# Minibinder variants against hupR1

The target was the hydrogenase transcriptional regulatory protein hupR1 from Gimesia chilikensis.

Target sequence: MNWLILLVDDDPLILKSIRGALRPLEQTGTQIWSCHSAKEAIQILEESPIDLIISDENMGEMKGTELLSWVSGHSPETRRIILTGDHSLSPLIDSHSPAGVDAYLTKPFKNQDVLSIVVWLMTN

Starting binder sequence: MTPKEYLMETFQQQIEEGAKRKQLEKAIRIITREFYKAGLITKEEKEEILRVMLEKHDEYARAQ

Backbone model:
Amino acid sequence: MNWLILLVDDDPLILKSIRGALRPLEQTGTQIWSCHSAKEAIQILEESPIDLIISDENMGEMKGTELLSWVSGHSPETRRIILTGDHSLSPLIDSHSPAGVDAYLTKPFKNQDVLSIVVWLMTN
Amino acid sequence: MTPKEYLMETFQQQIEEGAKRKQLEKAIRIITREFYKAGLITKEEKEEILRVMLEKHDEYARAQ
């Protein structure tokens, strides 16, 4: 089974960190793509089916939640995760909204937490 | 599917693609350890995946 995951963050160190956490999935055949802006992400999603998108919350001109709201309308089967620095947000999954976020990852994150959330979303 | 089932399907595909036993065993040990550390599989499941998939490799190799 070969998943395609899109990472969206304007910070290349964050992109490298998430890819490192997901290396066990790359070793099982998952493809991981990355881009630096919501505009790039939309272009990719218009051309390719993506199984999971992980987006930073704050990307300058467009918030990650706005991007993922667009994704939910364009590709409702794409799983959606937000990276956030807001520790006041409980890592609660609100799966009942059509434009909802499927999971939150709070920064700083541990590799095992990233892997755990991603595998759970993709296998359920 | 469960994380265990995902891993077993993945390793089965590698067997069918011609993975050599030594390289398959190494991949299983590395990947199942990370899944165990992430809480996705139990220690018992980690050990079971290794044993079962190496047996399946040996069965597949004999049938070739």

Nobody measured binding here; every structure and outcome is a computed prediction.

## Helix 1, helix 2 and the loop between them

With K to R at position 37, the binder's predicted hold on the target was essentially unchanged. Both long, positive side chains only grazed target Q112 from helix 2. The parent, meaning the best design so far and the base for each new candidate, remained the starting sequence.

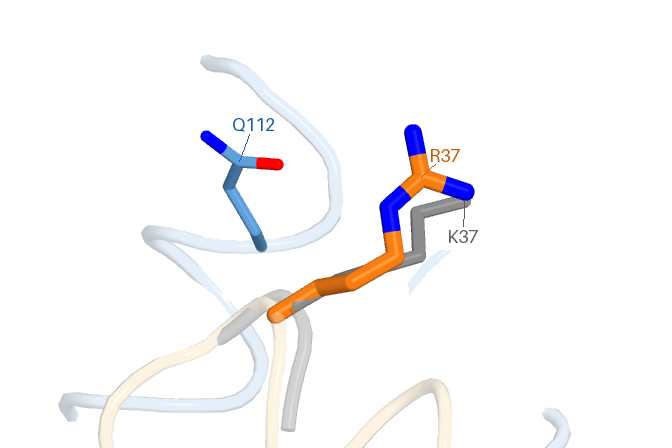
K to R at position 37 near target Q112, with the old side chain gray, the new one orange and target residues blue. Dashes in these pictures mark polar contacts in a single prediction; the text follows the consensus of the predictions, so the two can differ.

L to F at position 7 probably made a far worse binder. L7, on helix 1, had only brushed target T28, and with phenylalanine there the complex could not be modelled reliably. The rigid ring may have needed more room than was available.

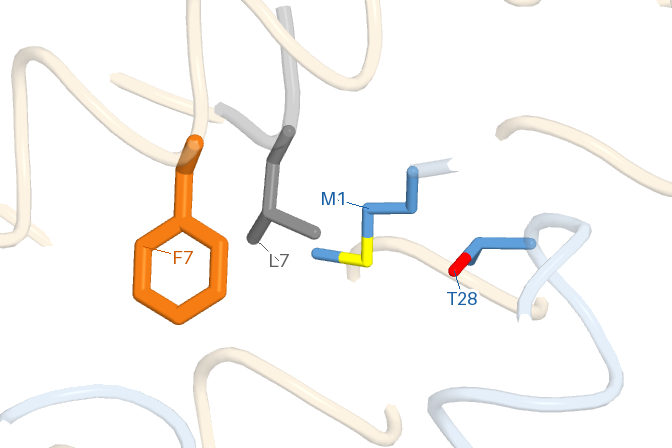
L to F at position 7, with target M1 and T28.

When E to R at position 34 went in, predicted affinity fell. E34 had rested against target P24, while the arginine candidate had no dependable placement. Either the reversed charge or the extra length could have been responsible.

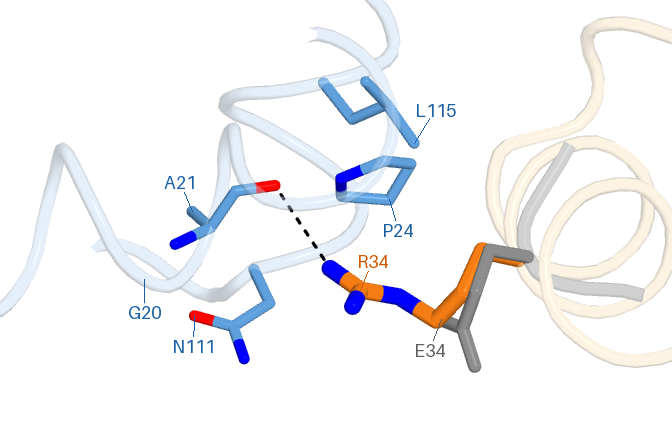
E to R at position 34, with target G20, A21, P24, N111 and L115.

K to T at position 20 was a probable wash and was not kept. Neither residue made lasting contact with the target from this loop. Binder Y6 lost its packing against target L25, at no apparent cost.

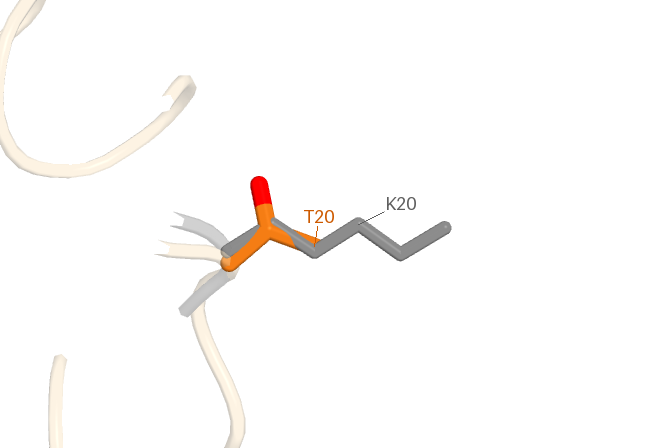
K to T at position 20, with no target residue near enough to draw.

## Helix 2 opposite target Q27

The candidate carrying I to V at position 31 outperformed the parent in predicted binding. Valine sat against target Q27 and T28 just as isoleucine had, and binder Y6 again lost contact with target L25. The contacts do not explain the gain, though a branched hydrophobic side chain one carbon smaller may have fitted more comfortably. This candidate became the parent.

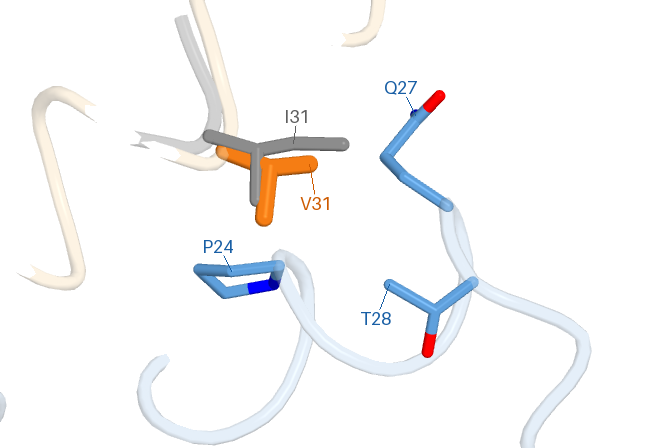
I to V at position 31, with target P24, Q27 and T28.

With I to E at position 30, the modelled hold on the target was much stronger. Isoleucine had made no consistent contact, whereas glutamate formed a hydrogen bond to target Q27. A carboxylate is a good acceptor for a glutamine amide, so the edit plausibly turned an idle position into a useful polar contact. E30 was carried forward alongside V31.

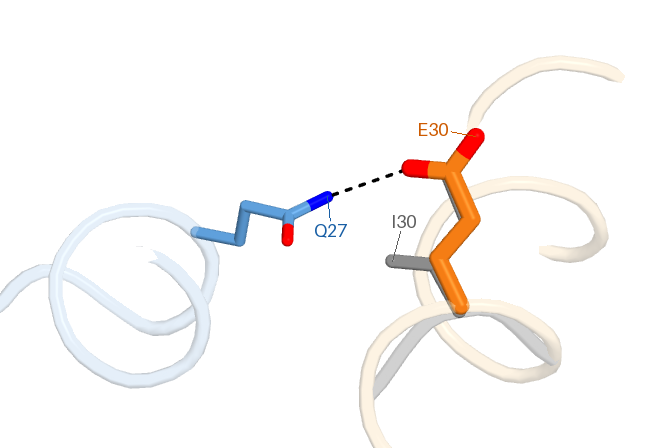
I to E at position 30, with target Q27.

## The target helix from Q112 to V119

L to D at position 40 gave what was probably a much poorer binder. From the loop after helix 2, leucine had covered target L115, S116 and V119; the aspartate candidate could not be placed with confidence. Pressing a charge against this largely hydrophobic patch would likely strip away its water with little in return.

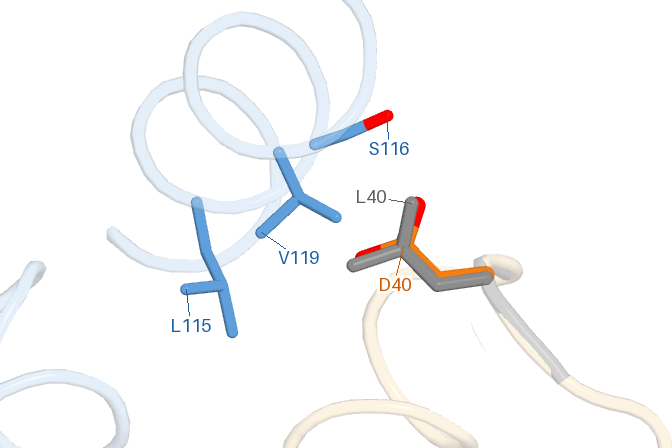
L to D at position 40, overlaid on the parent's pose, with target L115, S116 and V119.

When A to S at position 38 was introduced, expected affinity held. Alanine had touched target Q112 and L115, and serine kept only Q112. A small polar residue seemed tolerable here, but the parent retained alanine.

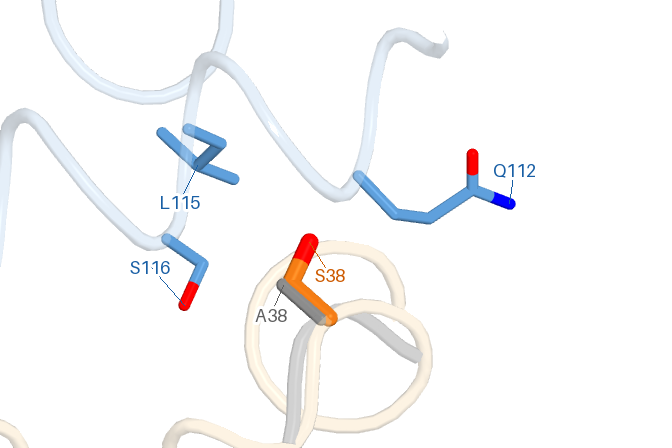
A to S at position 38, with target Q112, L115 and S116.

## Helix 1 along the target

Q to M at position 14 was a probable impairment. In the parent, glutamine made a hydrogen bond to the backbone of target Q27, a residue that methionine merely skimmed. Methionine has similar reach but no amide, so the missing bond is the likely cause.

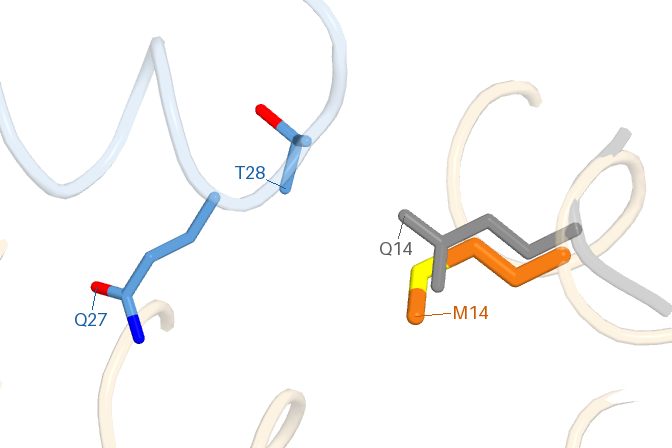
Q to M at position 14, with target Q27 and T28.

The candidate with Q to A at position 13 roughly matched the parent in computed binding and was not adopted. Glutamine's hydrogen bond to the backbone of target M1 disappeared, with nothing replacing it. Unlike the bond from binder Q14, this one seemed dispensable, perhaps because chain ends tend to be mobile and well hydrated.

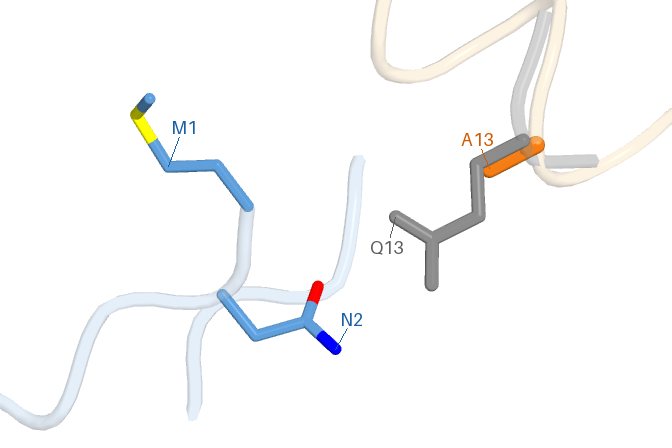
Q to A at position 13, with target M1 and N2.

With P to H at position 3, the predicted grip was far weaker. Histidine kept proline's contact with target V119 and added packing and a hydrogen bond to target T123. However, binder M1 lost target T123, and binder A38 lost target L115. The larger ring may have nudged the binder out of position, or proline may have helped shape the start of helix 1.

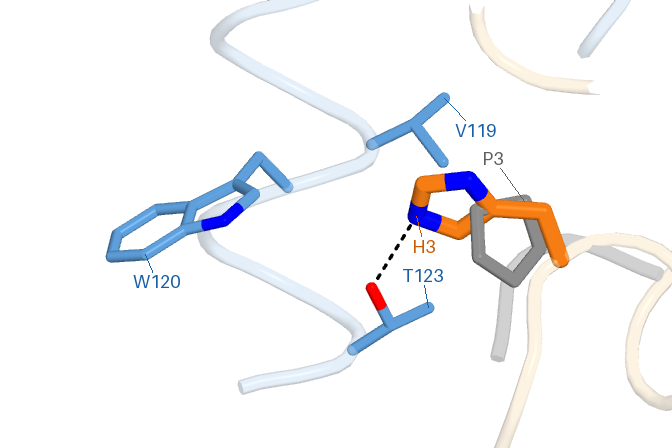
P to H at position 3, with target V119, W120 and T123.

## Target Q27 and T28, and the chain ends

V to T at position 31 probably produced a far weaker binder. Valine had nestled against target Q27 and T28, and threonine traded that packing for a hydrogen bond to Q27. The two are nearly the same shape, with a hydroxyl replacing a methyl. Together with the isoleucine result, this suggested a site suited to a compact, nonpolar side chain.

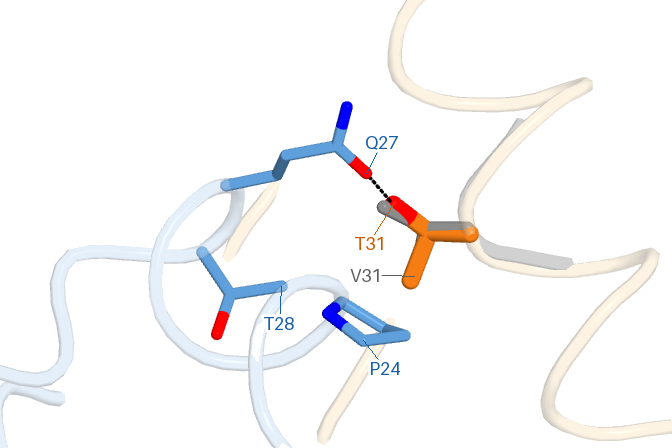
V to T at position 31, with target P24, Q27 and T28.

When M to Y at position 1 went in, modelled affinity dropped. The binder's methionine had lain against target M1 and T123, with a hydrogen bond between its backbone and that of T123. Tyrosine kept only the contact with target M1. A flexible side chain may have let the binder's first residue settle where a stiff ring could not.

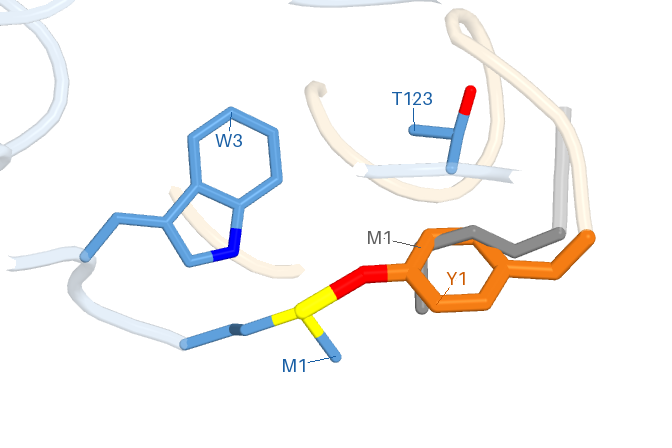
M to Y at position 1, with target M1, W3 and T123.

T to Y at position 10 was a likely setback. Tyrosine preserved threonine's packing against target T28 and gained a hydrogen bond to the backbone of target Q27. Meanwhile, binder Q14 lost its own bond to that backbone, and binder F35 lost target L115. As at position 3, a bulkier residue seemed to gain its new bond at the expense of existing contacts.

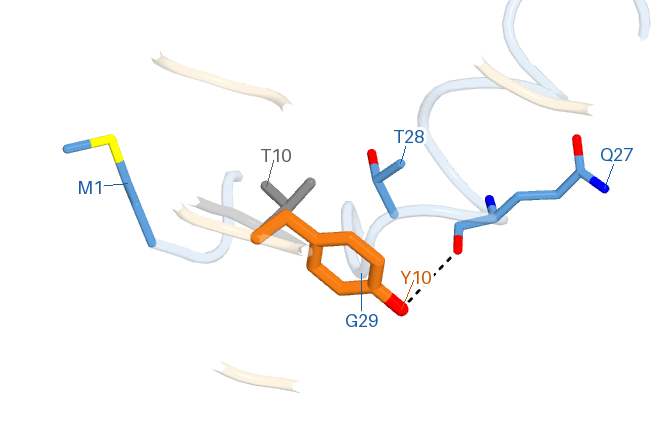
T to Y at position 10, with target M1, Q27, T28 and G29.

The candidate bearing A to T at position 27 beat the parent in predicted binding. Alanine at this helix 2 position had no persistent target contact, and threonine just reached target Q27. So light a touch hardly explains the gain, although the larger side chain may have filled out the rim of the interface. T27 joined E30 and V31 in the parent.

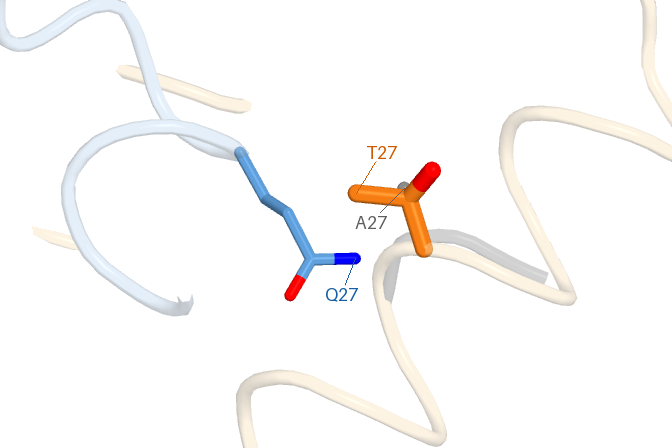
A to T at binder position 27, with target Q27.

## The surface around target L115 and P24

With L to R at position 40, the computed hold was much weaker. Leucine had packed against target L115, S116 and V119, while arginine left no trustworthy bound arrangement. Both a short negative residue and a long positive one had now fared badly here, which pointed to a need for hydrophobic packing.

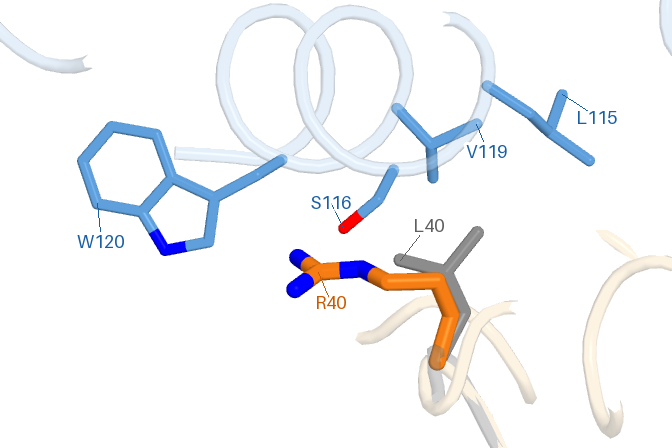
L to R at position 40, overlaid on the parent's pose, with target L115, S116, V119 and W120.

E to F at position 34 probably made a much worse binder. Phenylalanine leaned on target P24 as glutamate had, so the contacts offer no explanation. Since arginine also did worse, in an earlier parent, the position may have preferred glutamate's negative charge or its smaller bulk.

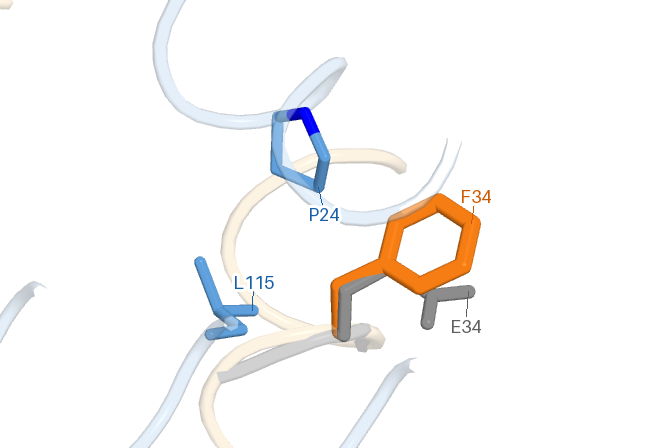
E to F at position 34, with target P24 and L115.

## The whole interface

The best design combined three edits on helix 2: I to V at position 31, I to E at position 30 and A to T at position 27. It ranked far above the start in predicted binding, and its interface was modelled with confidence.

Best binder sequence: MTPKEYLMETFQQQIEEGAKRKQLEKTIREVTREFYKAGLITKEEKEEILRVMLEKHDEYARAQ

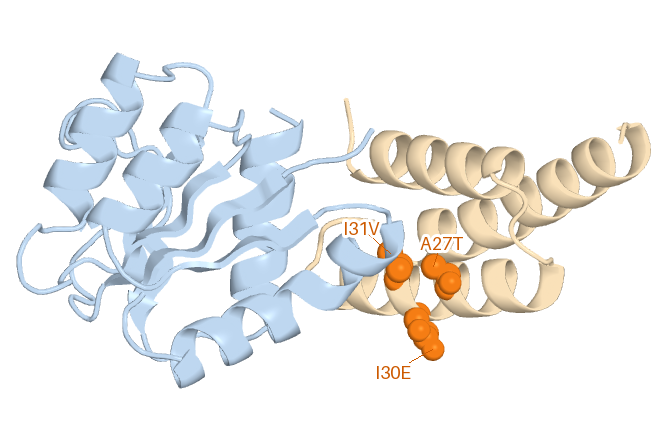
The whole complex, with the target pale blue, the binder pale orange and side chains that differ from the start as orange spheres.

Around target Q27 and T28, the predictions favored compact packing flanked by polar partners. On the binder, that meant nonpolar V31 and small T10, hydrogen bonds from E30 and Q14, and threonine at position 27. Beside target P24, glutamate was the best residue tried at binder position 34.

Along target L115 to T123, they favored hydrophobic contact from binder L40, P3 and M1. Binder Y6, F11 and F35 added aromatic packing across the interface, though none was edited, so their importance went untested. Binder positions 13, 20, 37 and 38 each tolerated the one substitution tried.

The predictions argued against charge at binder position 40, a hydroxyl at 31, loss of the amide at 14, arginine or phenylalanine at 34, and aromatic rings at 1, 3, 7 or 10. A new hydrogen bond was favored where it added to the existing contacts, as at position 30, and disfavored where packing was lost along with it.